Biochemist: The target is an Htaa domain-containing protein from Actinomycetes: MTFLLWPVKSSLLRYVSALPDGALSVEDGAEADPEAGVFAFPGDPEDPSGRRFRGDLRLRAHGGMLFVRVARPALETVDGGGLALTVLAPGEGETEERLVLAHLAERARTDGAVLYDARLSEPGAALFGGYYRPGEELDPLEVRQD

The starting minibinder is: MKYRVNFSKFIGEFFVLEIDGKSLFMPVQDYTEEELRKYAREFLEEEAKDLKLNLTDEDIEELIEAFVEAKKKEQ

Structural biologist: All structures, and all verdicts on whether binding strengthens, weakens or holds, are computed rather than measured.

Biochemist: What does F10Y+F14S+G21Y do?

Structural biologist: The binder's Phe10 nestles among target Ala32, Asp33, Pro34, Gly37, Val38 and Phe39. Its Phe14 touches target Ser17, and its Gly21 grazes target Glu27. The mutant comes out far behind in the prediction, with no reliable placement. Blame cannot be divided among the three substitutions.

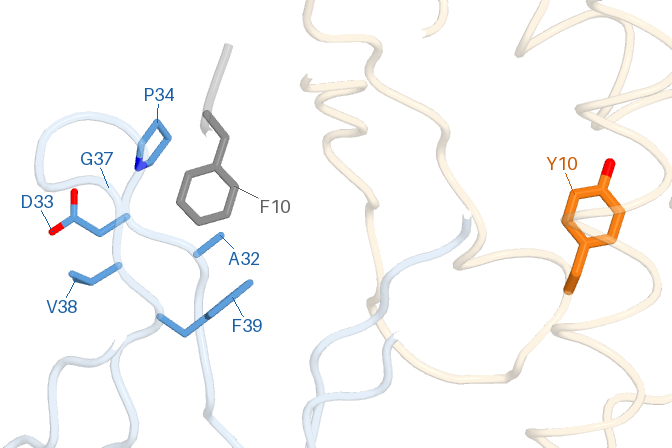
F10Y overlaid on the earlier pose near Ala32, Pro34 and Phe39, with the old side chain gray, the new one orange and target residues blue. Each close-up shows one of several predicted models, with close polar atoms joined by dashes; the description keeps to bonds found in a majority of the models.

Biochemist: And F25L?

Structural biologist: Binder Phe25, on the third strand, pairs its backbone with target Leu24 and contacts that side chain and Ala32. The prediction puts leucine far behind. The backbone bond survives, but both binder positions 25 and 10 lose target Ala32, suggesting that the ring fills space leucine cannot.

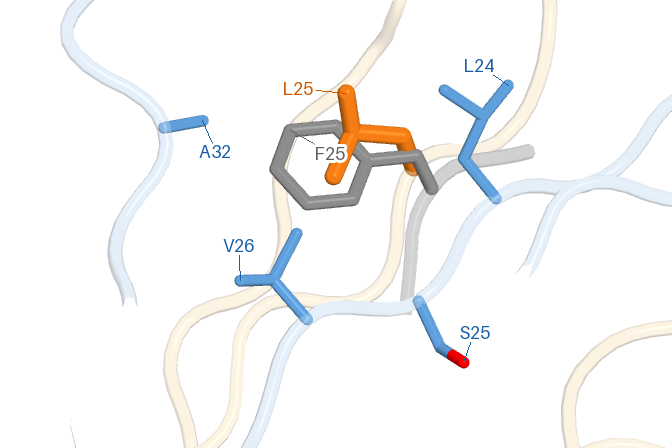
F25L beside target Leu24, Val26 and Ala32.

Biochemist: What about L24Q, next door?

Structural biologist: The binder's own Leu24 only brushes target Leu24 and Ser25. Glutamine comes out far behind, without a credible predicted pose. Such faint contacts don't explain the loss.

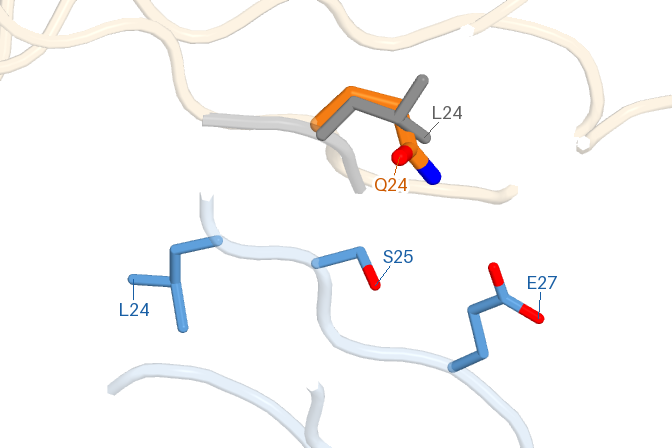
L24Q near target Leu24, Ser25 and Glu27.

Biochemist: How does F10Y+F25I+F43L fare?

Structural biologist: Besides Phe10 and Phe25, it replaces Phe43, on the binder's first helix against target Ala23. It lands far behind in the prediction, with its docking uncertain. Three interface rings change together, so no single cause emerges.

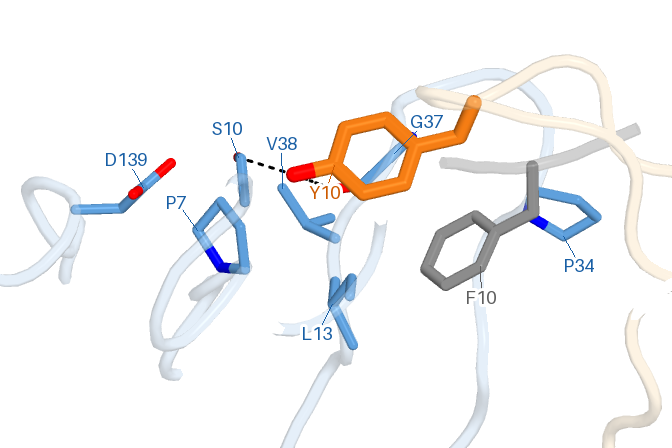
F10Y among target Leu13, Pro34, Gly37 and Val38.

Biochemist: And L24F?

Structural biologist: This puts a ring where binder Leu24 skims the target's strand. Far behind again, the mutant has no dependable predicted pose. Hydrophobicity alone seems insufficient; leucine's shape may support the binder's fold.

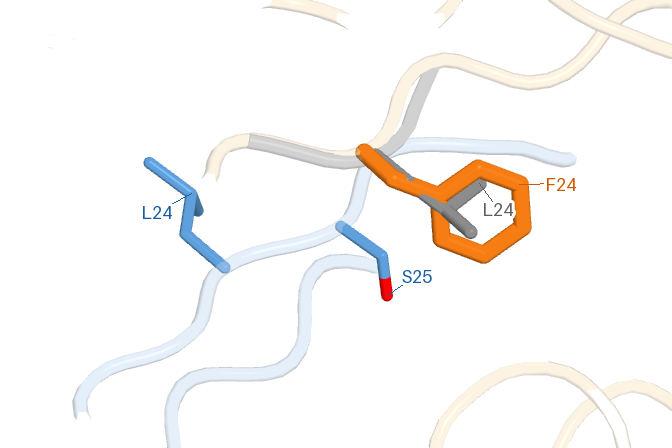
L24F beside target Leu24 and Ser25.

Biochemist: What happens with P27F?

Structural biologist: Binder Pro27, on the third strand, rests against target Ser17 and Gly22. Phenylalanine comes out far behind in the prediction, and no trustworthy complex forms. Proline's compact shape and constrained backbone probably suit this spot.

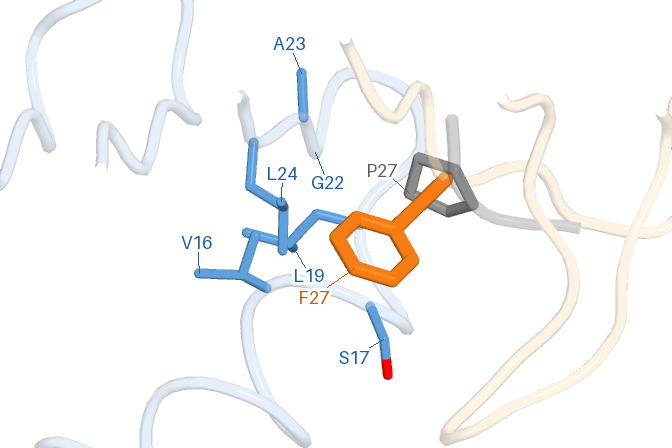
P27F near target Ser17, Gly22 and Ala23.

Biochemist: And P27L+E46R?

Structural biologist: Along with the proline, this replaces binder Glu46, a helix residue salt-bridged to target Arg60. The pair falls far behind, with no convincing predicted placement. Losing proline or facing arginine with arginine could each contribute.

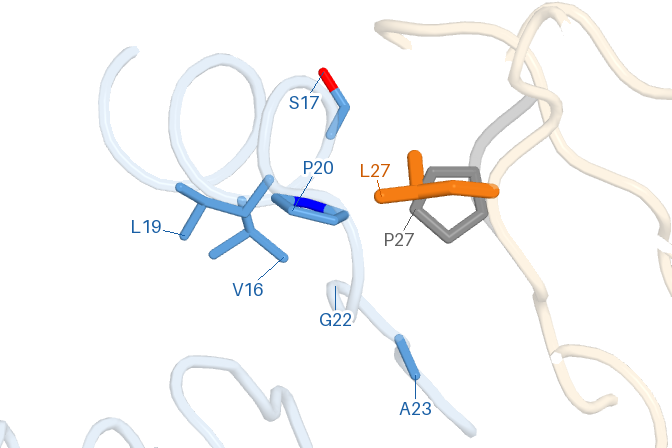
P27L near target Ser17, Pro20 and Gly22.

Biochemist: What of F14M+P27I+E46R?

Structural biologist: Binder Phe14 and Pro27 both touch target Ser17, while Glu46 pairs with target Arg60. This too is far behind in the prediction, though it docks. Ile27 keeps proline's contacts, Met14 lies against target Leu24 instead of Ser17, and Arg46 sits near Arg60. Charge repulsion is plausible but not isolated.

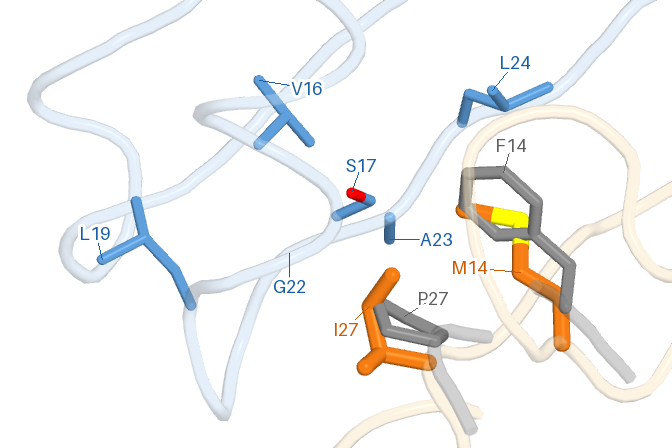
P27I and F14M around target Ser17, Gly22 and Leu24.

Biochemist: How about F14E+L24I+Y31E?

Structural biologist: Binder Phe14 meets target Ser17, while binder Leu24 and Tyr31 lightly touch the target's strand and Pro20, respectively. The prediction leaves this far behind, with no settled pose. Either new charge or the branched isoleucine might be responsible.

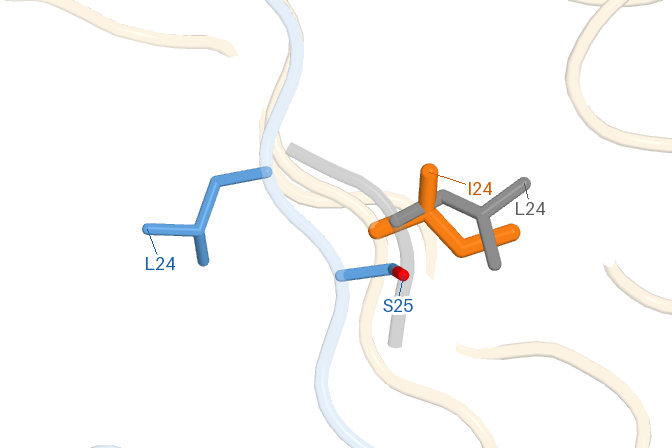
L24I next to target Leu24 and Ser25.

Biochemist: And I11E?

Structural biologist: Ile11, in a binder loop, contacts target Ser10, Leu13 and Gly37. The mutant comes out ahead in the prediction and becomes the best design so far. Glu11 gives up Gly37, keeps the other two and forms a salt bridge with target Arg14. Its carbon stem apparently preserves packing while its tip adds a complementary charge.

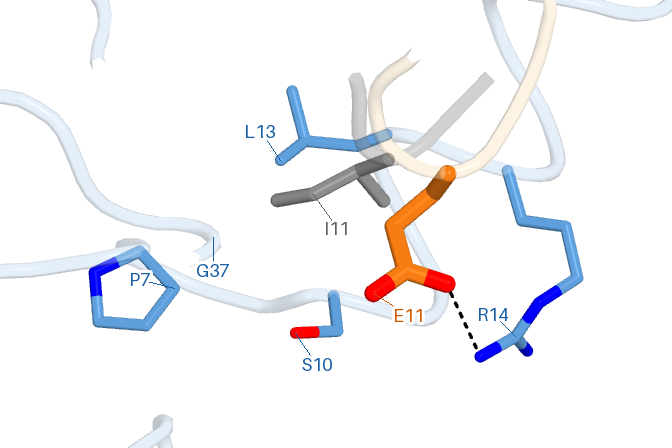
I11E with target Ser10, Leu13, Arg14 and Gly37.

Biochemist: What does G12N do on top of that?

Structural biologist: Binder Gly12, in the same loop, hardly touches target Ser17. Asparagine comes out behind in the prediction, so glycine stays. Asn12 hydrogen-bonds to Ser17, but binder Gln29 loses its bond to that residue's backbone, and Glu11 loses target Ser10. The new bond seems to come at the expense of existing contacts.

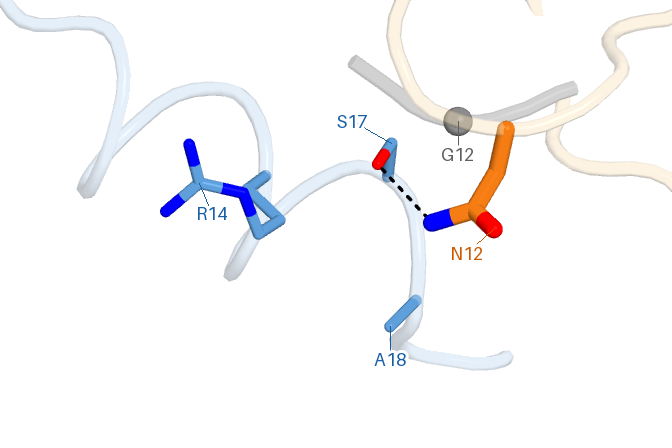
G12N near target Arg14, Ser17 and Ala18.

Biochemist: And K9W+Y31M?

Structural biologist: Binder Lys9 and Tyr31 only graze target Pro34 and Pro20, respectively. Against the best design so far, the prediction places this far behind. Trp9 gains no real contact and Met31 has no steady one. Binder Phe10 loses target Ala32, and Gln29 trades its bond to target Ala18 for contact with Pro20, so the harm may be indirect.

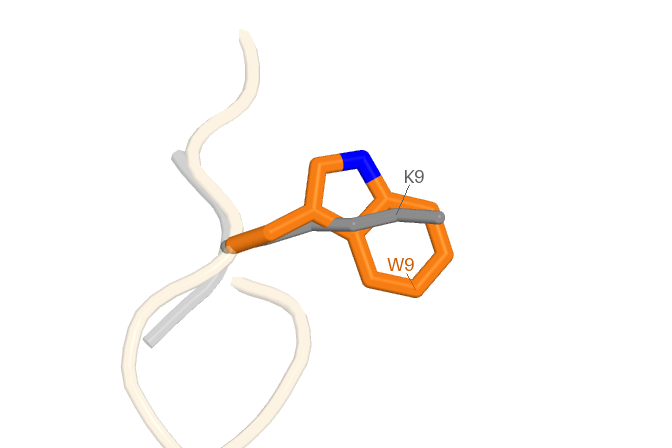
K9W, with no target residue close enough to draw.

Biochemist: What about Y31Q+E46Y?

Structural biologist: In the best design so far, binder Tyr31 brushes target Pro20, and Glu46 now only skims target Arg60. This pair comes out ahead in the prediction, and both carry forward. Gln31 has no lasting target contact, while Tyr46 lies against Arg60, although binder Asp50 loses its salt bridge there. Aromatic rings pair well with arginine, a possible explanation, but neither substitution is tested alone.

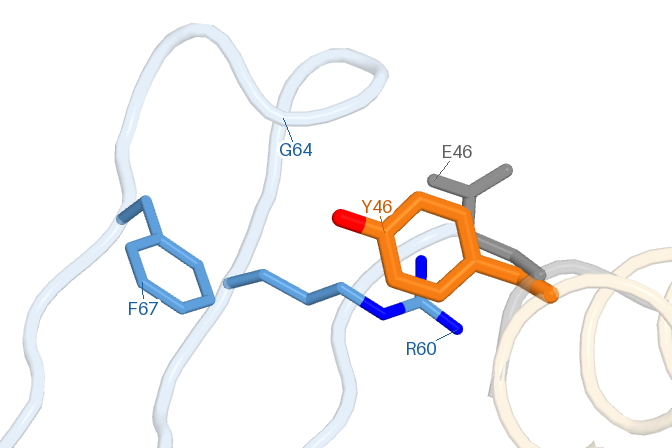
E46Y with target Arg60, Gly64 and Phe67.

Biochemist: And Q29L?

Structural biologist: Gln29, in a binder loop, hydrogen-bonds to target Ser17's backbone and touches Pro20. Leucine moves ahead in the prediction and is kept. It gives up the bond but contacts both Ala18 and Pro20, a nonpolar patch that probably prefers a hydrocarbon partner.

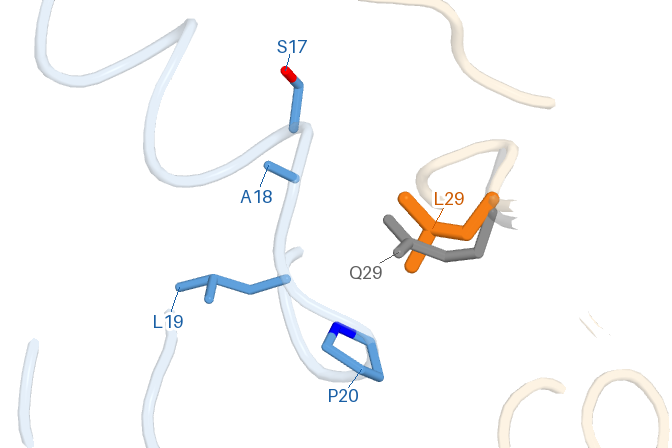
Q29L beside target Ser17, Ala18 and Pro20.

Biochemist: How does K9I+F43H+E47R do?

Structural biologist: Binder Lys9 grazes target Pro34, Phe43 covers target Ala23, and Glu47 forms a salt bridge with target Arg60. The mutant is far behind in the prediction and cannot be placed reliably. A more polar ring or the reversed charge could hurt, but the effects are inseparable.

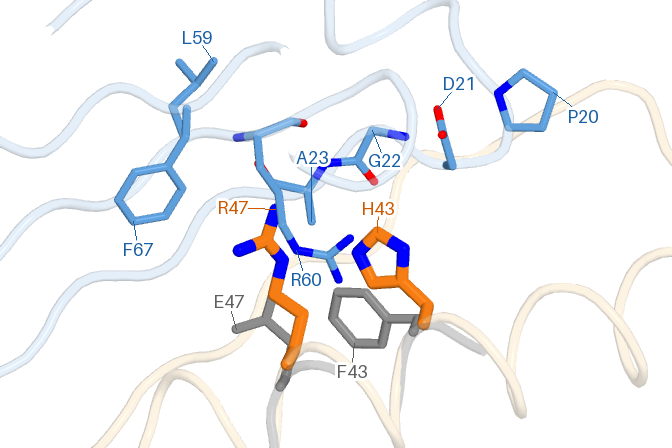
E47R and F43H overlaid on the earlier pose, near target Ala23, Arg60 and Phe67.

Biochemist: And F14W+E47Q+K49R?

Structural biologist: Binder Phe14, on the second strand, now touches target Ser17 and Leu24. Glu47 pairs with target Arg60, and Lys49 has no steady target contact. The trio comes out ahead in the prediction and is kept. Trp14 additionally reaches target Val16, Gln47 gives up the salt bridge, and Arg49 still lacks a steady contact. Binder Glu11 gains a backbone hydrogen bond with target Ser17, and Tyr46 bonds to Arg60. The larger ring may fill its site better, though the credit belongs to the combination.

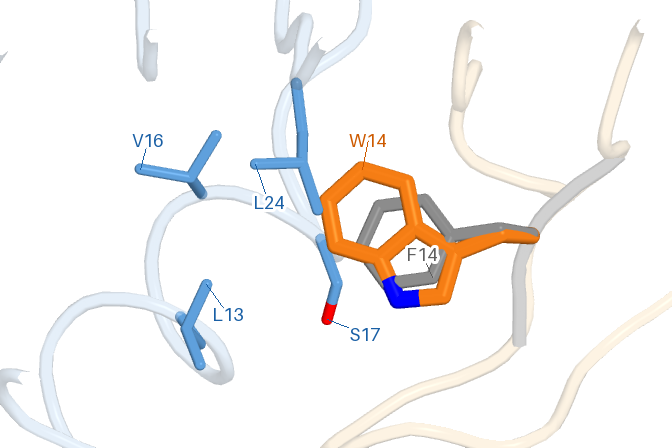
F14W among target Leu13, Val16, Ser17 and Leu24.

Biochemist: Which design is best overall?

Structural biologist: That last mutant, carrying I11E+F14W+Q29L+Y31Q+E46Y+E47Q+K49R. It comes out far ahead of the start in the prediction, with a confidently modelled interface.

Its sequence is: MKYRVNFSKFEGEWFVLEIDGKSLFMPVLDQTEEELRKYAREFLEYQARDLKLNLTDEDIEELIEAFVEAKKKEQ

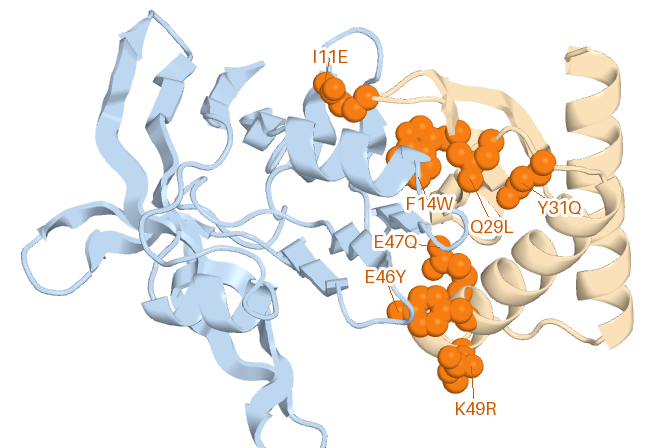
The final complex, with the target pale blue, the binder pale orange and side chains differing from the start as orange spheres.

Biochemist: So what does this target want from a binder?

Structural biologist: The predictions favor a strand whose backbone, at binder positions 23 and 25, pairs with target Val26 and Leu24, with phenylalanine at 25, leucine at 24 and proline at 27. They favor an acid at binder position 11 for target Arg14, glycine at 12, and leucine at 29 for target Ala18 and Pro20.

With less direct support, they favor binder Phe10 in the pocket by target Phe39, Trp14 by target Val16, Phe43 over target Ala23 and Tyr46 against target Arg60. Binder Lys22 and Asp50 keep salt bridges to target Glu27 and Arg58, though neither is varied.

They discourage shrinking the interface rings, assuming that a faintly contacting residue is free to change, and adding a hydrogen bond that displaces others. Arginine facing target Arg60 also looks unfavorable, although it only appears alongside other substitutions.